Designing an antibody Fv against a nucleotidyltransferase substrate binding protein

Target sequence: MEKLVQKLNDLKKAFKTLDEIINEDYSVIVRDATIQRFEYTFEILWKTIKEYLEKVEYVPCNSPKSCFREALREGLLSEEEAELCLEMLED

Starting design: VH: QVHLVQSGSELKKPGASVKVSCKASGYTLKYKLVKWVRQAPGQGLEWMGWIYPSLDDEAYAQGFTGRFVFSLDTSVDTAFLEISSLKTEDTGIYYCATHSGRKDSNGHLLEGGMDVWGRGTLVTVSS VL: QSVLTQPPSASGTPGQSVNISCSGSSSIIGGNYVYWYQQLPGTAPKLLIYRDDLRPSGVPDRFSGSKSDTSASLAISGLRSEDEADYYCATALVKNLRILFGGGTKLTVL

The two are predicted to dock like this:
Amino acid sequence: MEKLVQKLNDLKKAFKTLDEIINEDYSVIVRDATIQRFEYTFEILWKTIKEYLEKVEYVPCNSPKSCFREALREGLLSEEEAELCLEMLED
Amino acid sequence: QVHLVQSGSELKKPGASVKVSCKASGYTLKYKLVKWVRQAPGQGLEWMGWIYPSLDDEAYAQGFTGRFVFSLDTSVDTAFLEISSLKTEDTGIYYCATHSGRKDSNGHLLEGGMDVWGRGTLVTVSS
Amino acid sequence: QSVLTQPPSASGTPGQSVNISCSGSSSIIGGNYVYWYQQLPGTAPKLLIYRDDLRPSGVPDRFSGSKSDTSASLAISGLRSEDEADYYCATALVKNLRILFGGGTKLTVL
């Protein structure tokens, strides 16, 4: 429970960071940092969602797409957050 | 710059079918949740449901779980509402709606705010 | 059978202020963001207020939203004849992205 709560806090922080970086005018250095944080944050993002859904909502999901779909339906993700997740998945 | 262009008015008899289109211009519907809203003559707004093509998912409000079918063709960025076995009580204006982006000009997430609406398609069902 | 209750009508004169109420349960209003839509005669709805009290770009600051646990309010100051419209509150419920609309309030500006 405490471990899951910490993962959810990391998720919220990661979302805010990614949203800020993606919409920022930036130099080459900022762009490179954005790419590294994007890849790391995406893995944390969908796996944290998976753990929450399985342990708290009792909803299984075994892929990023299915986890995003179930998270949207459970209200863990907003519509705008789901859009960002899907854009990250295609990249 | 984001527009939803809906198909023109329809006059139908009971028992027929109708397919309303909602074409996006200025962005793609690929990653968007498209919402449908009905307004019967002289009545308020009624949420019908949504379709989310990138998640292979859709939902229908109670009362719309039969004769109403949402679909979307991402190759032409067009959402569709099909109503089969039309009844006179299906008469109304049908709107599609979505959001233009994740944040407004002040940097706040819209979080489900529908700031892009089609102009509506009037469907009239009469004998 | 709207779970969000609005008065069916409201009125005011140019230059005055008006409040349009939206009532519901704490789980519907207190627990969710409230949105307001303006529908001018013969037109599609327009987002007026989102997330309880935020205005989209282009909406004048004489429109404001507020919320309590069981009630939301749209305030319109400095009424103008072009404010004559139907006004709808809405909530977006957490699960399954359900949207609830109030029954609407017809505002007349005399």

Numbering ran sequentially along each chain. Antibody residues are always labelled heavy or light here, and unlabelled residues belong to the target. All structures and binding changes came from computation, not measurement.

The site was mostly helical. A hydrophobic patch of Phe68, Leu72 and Leu86 met heavy Tyr52 and heavy Leu55. Basic Lys65, Arg69 and Arg73 faced aspartates in CDR-H2, while Glu74, Glu79, Glu83 and Glu90 paired with antibody lysines. Each candidate was made from the best design so far and compared with it.

1. Heavy L55T + heavy K103A + heavy E111P sent computed binding sharply down. Heavy Leu55 had rested against Phe68, Arg69 and Leu86, heavy Lys103 had paired with Asp19, and the heavy Glu111 backbone had hydrogen-bonded to Glu80. No reliable binding geometry emerged, but threonine offers less hydrophobic surface and proline restricts the backbone, so either could have contributed.

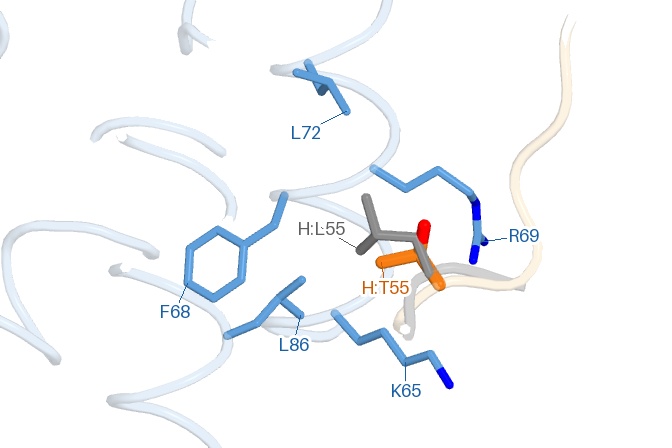
Heavy L55T is overlaid on the earlier pose, with the old side chain gray, the new one orange, and target residues including Phe68, Arg69 and Leu86 blue. Only one of the repeated predictions is pictured each time, with dashes for its possible hydrogen bonds; the text counts only contacts that most of the models share.

2. Heavy Y52D + heavy G112T came out far behind in the prediction and could not be placed with confidence. Aspartate put a charge where the heavy Tyr52 ring had covered Leu72 and Leu86, probably a poor match. Threonine may also have crowded the backbone hydrogen bond from heavy Gly112 to Glu80.

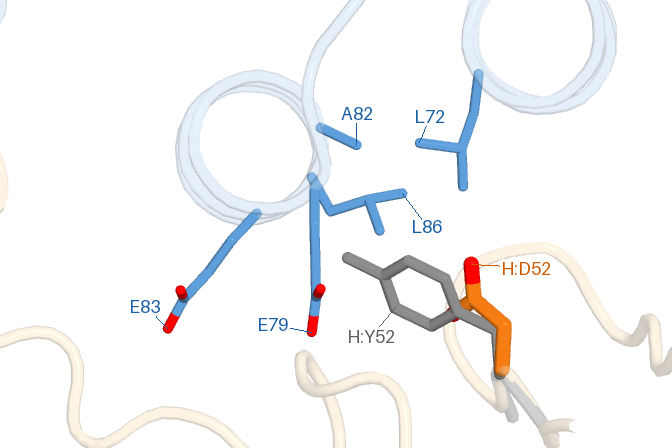
Heavy Y52D is overlaid on the earlier pose near Leu72, Glu83 and Leu86.

3. Heavy K32L + light V94F + light K95N was predicted to impair binding severely. The lysines had formed salt bridges with Glu83 and Glu74, respectively, and light Val94 had touched Gly75. The new pose was uncertain, but losing positive charge opposite glutamates was a plausible cause.

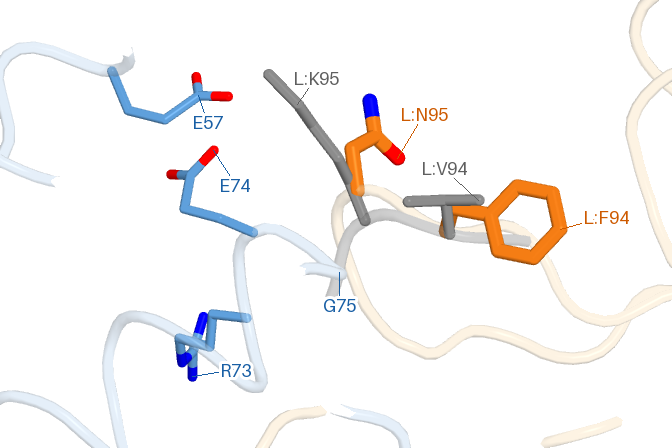
Light V94F + light K95N is overlaid on the earlier pose near Arg73, Glu74 and Gly75.

4. With heavy Y31F + heavy L33M, computed binding went up, and both mutations were carried forward. Heavy Phe31 still lay against Leu86, Glu87 and Glu90 without tyrosine's hydrogen bond to Glu90, suggesting that the hydroxyl was dispensable. Heavy Met33 contacted Glu79 as leucine had. These contacts did not explain the gain.

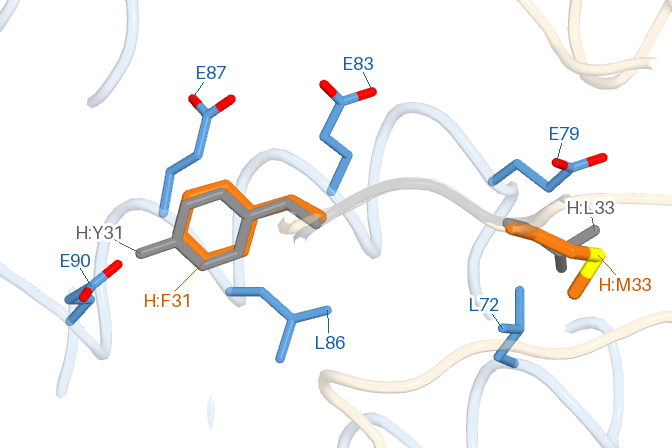
Heavy Y31F + heavy L33M is shown with Glu79, Leu86, Glu87 and Glu90.

5. Heavy L55M + heavy D56G + heavy D57N fell far behind in the prediction, with no dependable pose. The aspartates had formed salt bridges with Lys65 and Arg73. Removing their charges while altering the neighbouring leucine probably undermined the fit of CDR-H2.

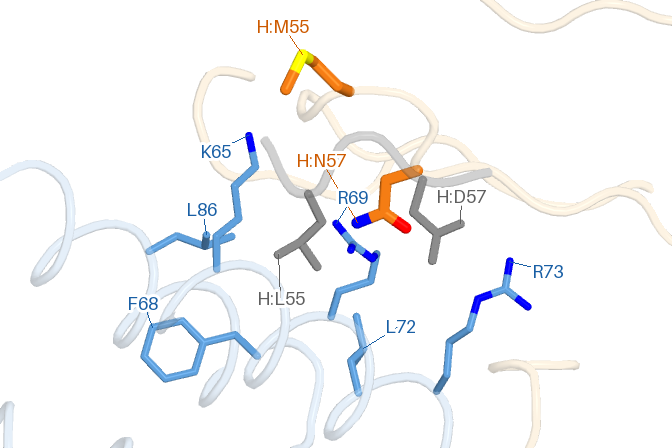
Heavy L55M + heavy D57N is overlaid on the earlier pose near Phe68, Arg69 and Arg73.

6. Heavy D57N + heavy G112I lowered computed binding greatly. Heavy Asn57 replaced the salt bridge to Arg73 with a hydrogen bond, while heavy Ile112 retained the backbone bond to Glu80. Contacts gained elsewhere with Asp19 and Glu81 did not compensate. The lost charge or the added bulk could have been responsible.

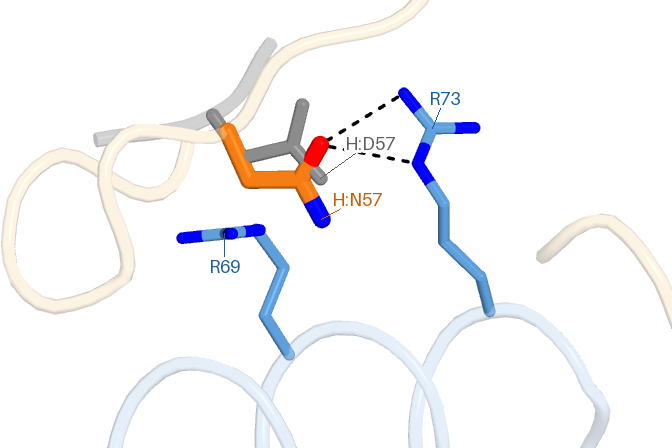
Heavy D57N is shown beside Arg69 and Arg73.

7. Heavy S54D + heavy L55S + heavy G112E was predicted to impair binding greatly. Its placement was unresolved. Serine probably left the hydrophobic patch poorly covered, and glutamate may have been repelled by Glu80. Heavy Ser54, whose backbone had bonded to Lys65, changed too, so the causes could not be separated.

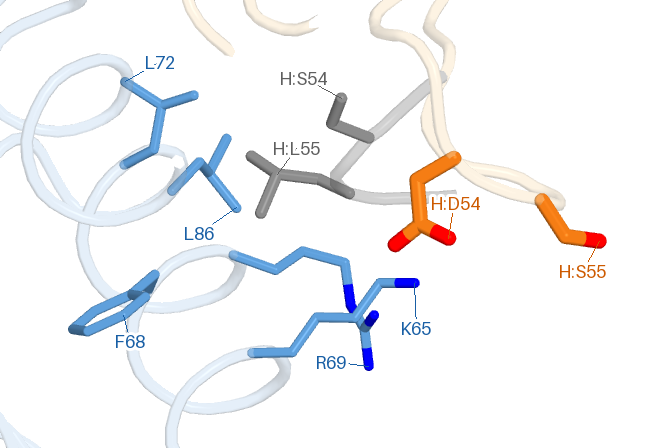
Heavy S54D + heavy L55S is overlaid on the earlier pose near Lys65, Phe68 and Leu86.

8. Heavy L110N + light V94N left computed binding about the same and was not kept. Heavy position 110 only grazed Glu80 before and after. Light Asn94 lost the backbone hydrogen bond that valine made with Gly75, and heavy His99 lost contact with Glu79 and Glu83, with little net effect.

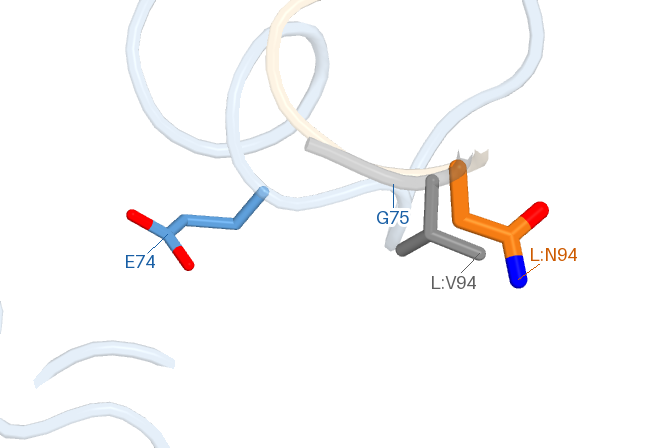
Light V94N is shown beside Glu74 and Gly75.

9. Heavy Y52F + heavy L110I + light V94L came out roughly level in the prediction and was set aside. Heavy Phe52 covered Leu72 and Leu86 as tyrosine had, suggesting that the ring mattered more than its hydroxyl. The other new side chains merely brushed the target.

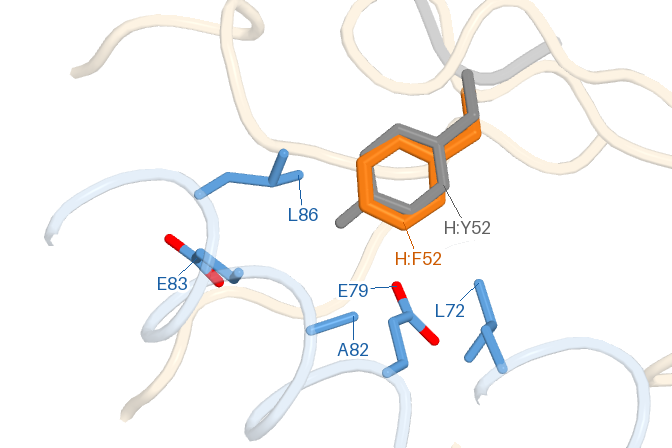
Heavy Y52F is shown with Leu72, Glu83 and Leu86.

10. Heavy L55I brought computed binding down. Isoleucine preserved the backbone hydrogen bond to Arg69 and the packing against Arg69 and Leu86, but no longer reached Phe68. Since these side chains are isomers, shape was the likely cause: isoleucine branches closer to the backbone.

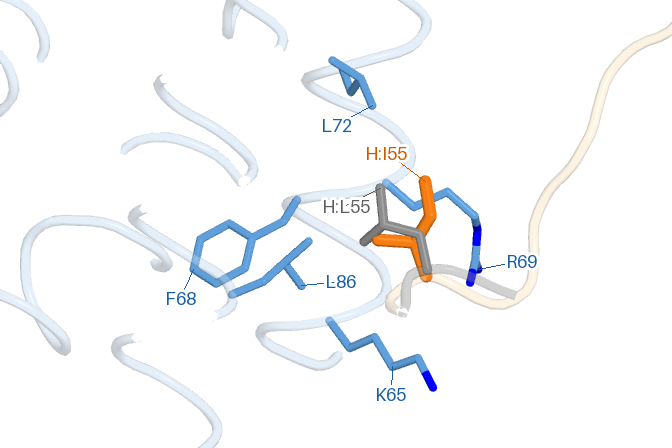
Heavy L55I is shown with Phe68, Arg69 and Leu86.

11. Heavy D56P was predicted to impair binding. The salt bridge to Lys65 disappeared, proline only skimmed Arg69, and heavy Trp50 lost its packing against Arg73. Both the missing charge and a more constrained loop may have mattered.

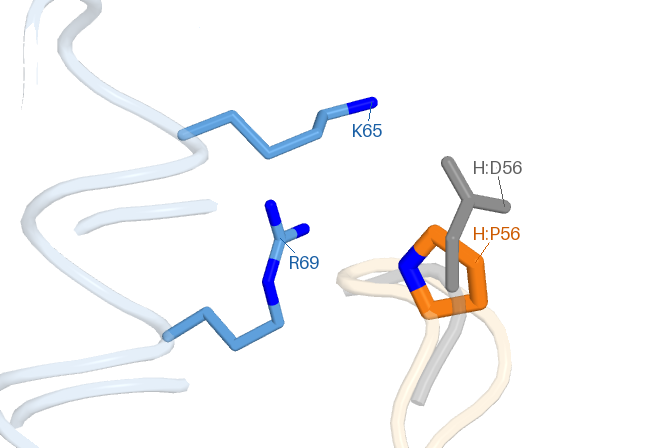
Heavy D56P is shown beside Lys65 and Arg69.

12. After heavy L55Q + heavy A59V + light K95Q, computed binding dropped steeply, and no trustworthy pose remained. Glutamine brought a polar amide to the position facing Phe68 and Leu86, while the light mutation removed the charge paired with Glu74. Either seemed a likelier cause than replacing heavy Ala59, which had scarcely met Arg73.

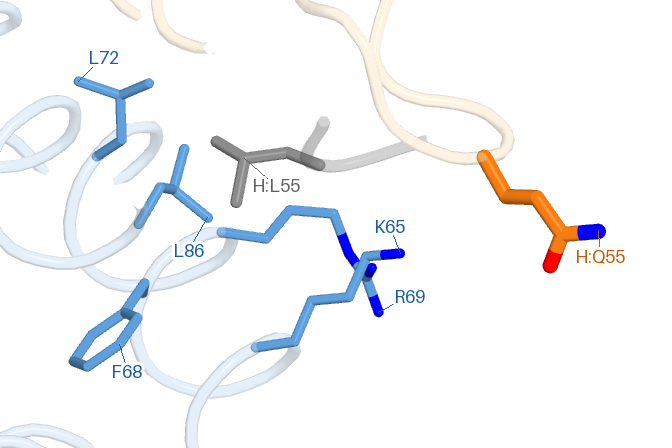
Heavy L55Q is overlaid on the earlier pose near Phe68, Leu72 and Leu86.

13. Light V94K came out ahead in the prediction and joined the best design so far. Lysine lay loosely beside Arg73, Glu74 and Gly75, and in this model lacked valine's backbone bond to Gly75. Direct contacts did not account for the gain, although longer-range attraction to Glu74 was possible.

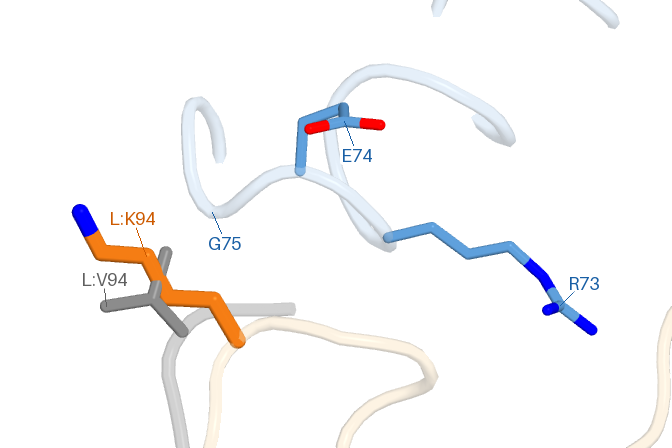
Light V94K is shown with Arg73, Glu74 and Gly75.

14. Heavy L55W drove computed binding far down. Tryptophan added Lys65, Leu72 and Ala82 to leucine's packing partners but lost the backbone bond to Arg69. The salt bridge from heavy Asp56 to Lys65 also vanished, as did heavy His99 contacts with Glu79 and Glu83. The large indole may have fitted poorly despite touching more of the target.

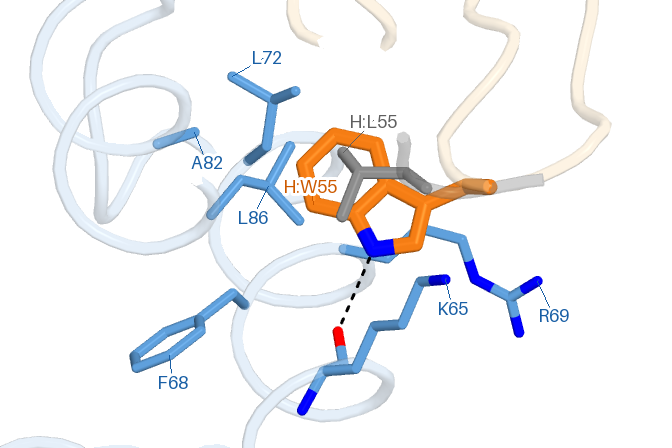
Heavy L55W is shown with Lys65, Phe68, Leu72 and Ala82.

15. Heavy L55F + heavy E58L + heavy H99P made little difference to predicted binding and was not retained. Phenylalanine reached the same residues as tryptophan, and the bonds to Arg69 and Lys65 were again lost. Heavy Leu58 kept the backbone bond to Arg73, while heavy Pro99 largely withdrew from Glu79, Glu80 and Glu83. The smaller ring may have fitted better than indole, or the accompanying mutations may have offset a cost.

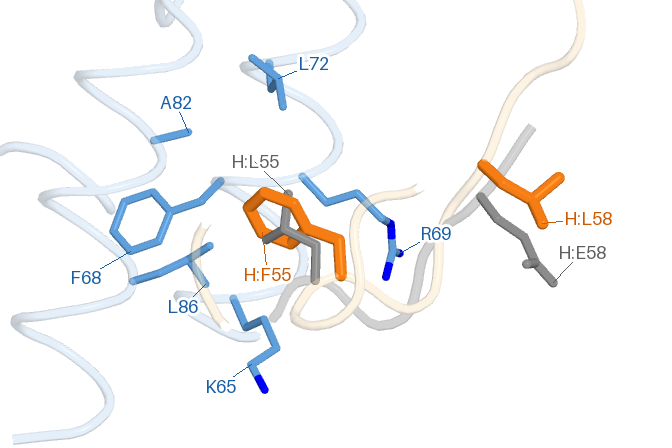
Heavy L55F + heavy E58L is shown with Phe68, Arg69 and Leu86.

16. Heavy A59L + heavy R102K + light L97Q was predicted to improve binding, and all three mutations were kept. Light Gln97 maintained leucine's packing against Leu72 and added hydrogen bonds to the backbones of Leu72 and Leu77. Heavy position 59 still only brushed Arg73, and heavy position 102 had no consistent partner before or after. An amide satisfying exposed backbone groups was the clearest explanation, although it was never tested alone.

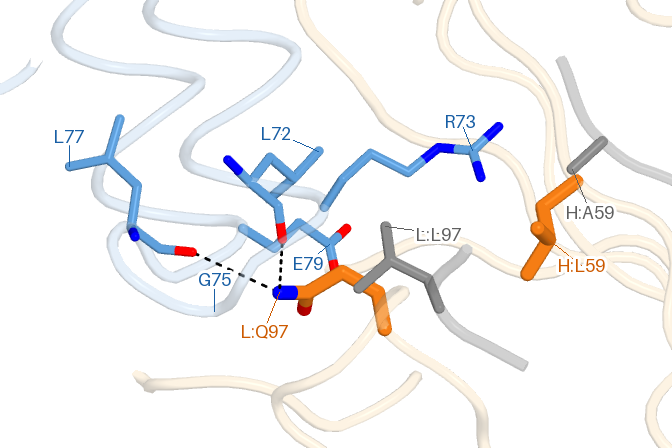
Light L97Q + heavy A59L is shown with Leu72, Arg73 and Leu77.

17. Heavy F31Y + heavy L55G + light K95P finished far behind in the prediction, without a convincing pose. Glycine removed the side chain covering Phe68 and Leu86, and proline could not preserve the salt bridge to Glu74. These losses probably outweighed the return to the starting tyrosine beside Glu90.

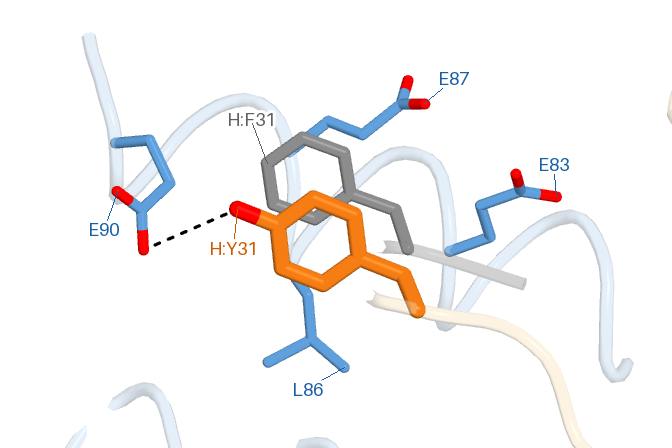
Heavy F31Y is overlaid on the earlier pose near Leu86, Glu87 and Glu90.

18. With heavy S54W + heavy D57Q, computed binding went down sharply. Where serine had made little contact, heavy Trp54 pressed against Lys65, Leu86, Leu89 and Glu90 and added hydrogen bonds. However, heavy Gln57 lost the salt bridge to Arg73, and heavy Leu55 lost contact with Phe68. The new interactions apparently could not replace the old ones.

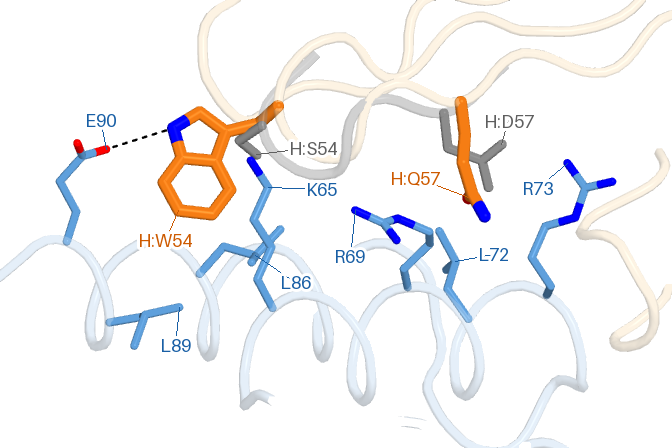
Heavy S54W + heavy D57Q is shown with Lys65, Arg73, Leu86 and Glu90.

The best design overall was candidate 16, carrying heavy Y31F + heavy L33M + heavy A59L + heavy R102K + light V94K + light L97Q. It came out far ahead of the start in the prediction, and its interface was modelled with moderate confidence.

Final design: VH: QVHLVQSGSELKKPGASVKVSCKASGYTLKFKMVKWVRQAPGQGLEWMGWIYPSLDDELYAQGFTGRFVFSLDTSVDTAFLEISSLKTEDTGIYYCATHSGKKDSNGHLLEGGMDVWGRGTLVTVSS VL: QSVLTQPPSASGTPGQSVNISCSGSSSIIGGNYVYWYQQLPGTAPKLLIYRDDLRPSGVPDRFSGSKSDTSASLAISGLRSEDEADYYCATALKKNQRILFGGGTKLTVL

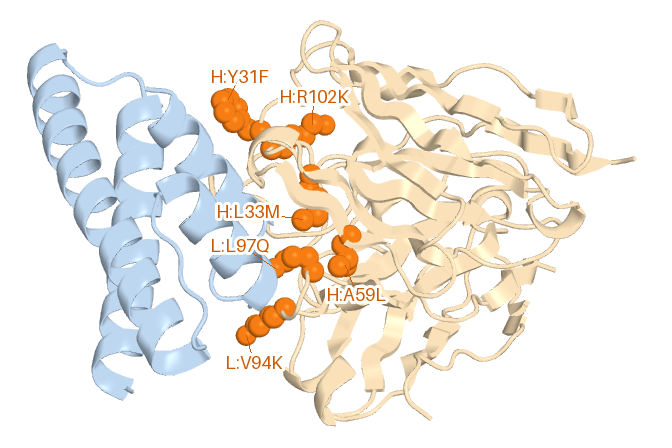
The final complex is shown with the target pale blue, the antibody pale orange and side chains that differ from the start as orange spheres.

The predictions favored closely fitted hydrophobic side chains over Phe68, Leu72 and Leu86: aromatic rings at heavy positions 31 and 52, and leucine at heavy position 55. Phenylalanine was tolerated at that last position in one combination, but isoleucine and tryptophan lowered computed binding, and every combination placing a small or polar residue there fell far behind.

Around this patch, the predictions favored complementary charge. Heavy Asp56 and heavy Asp57 met Lys65 and Arg73, while lysines at heavy positions 30, 32 and 35 and light position 95 met target glutamates. Lysine was preferred at light position 94, and the best design offered light Gln97 to the target backbone. The predictions argued against neutralizing the salt bridges or adding bulk merely to touch more surface, and, less certainly because it was never mutated alone, against replacing heavy Gly112 beside Glu80.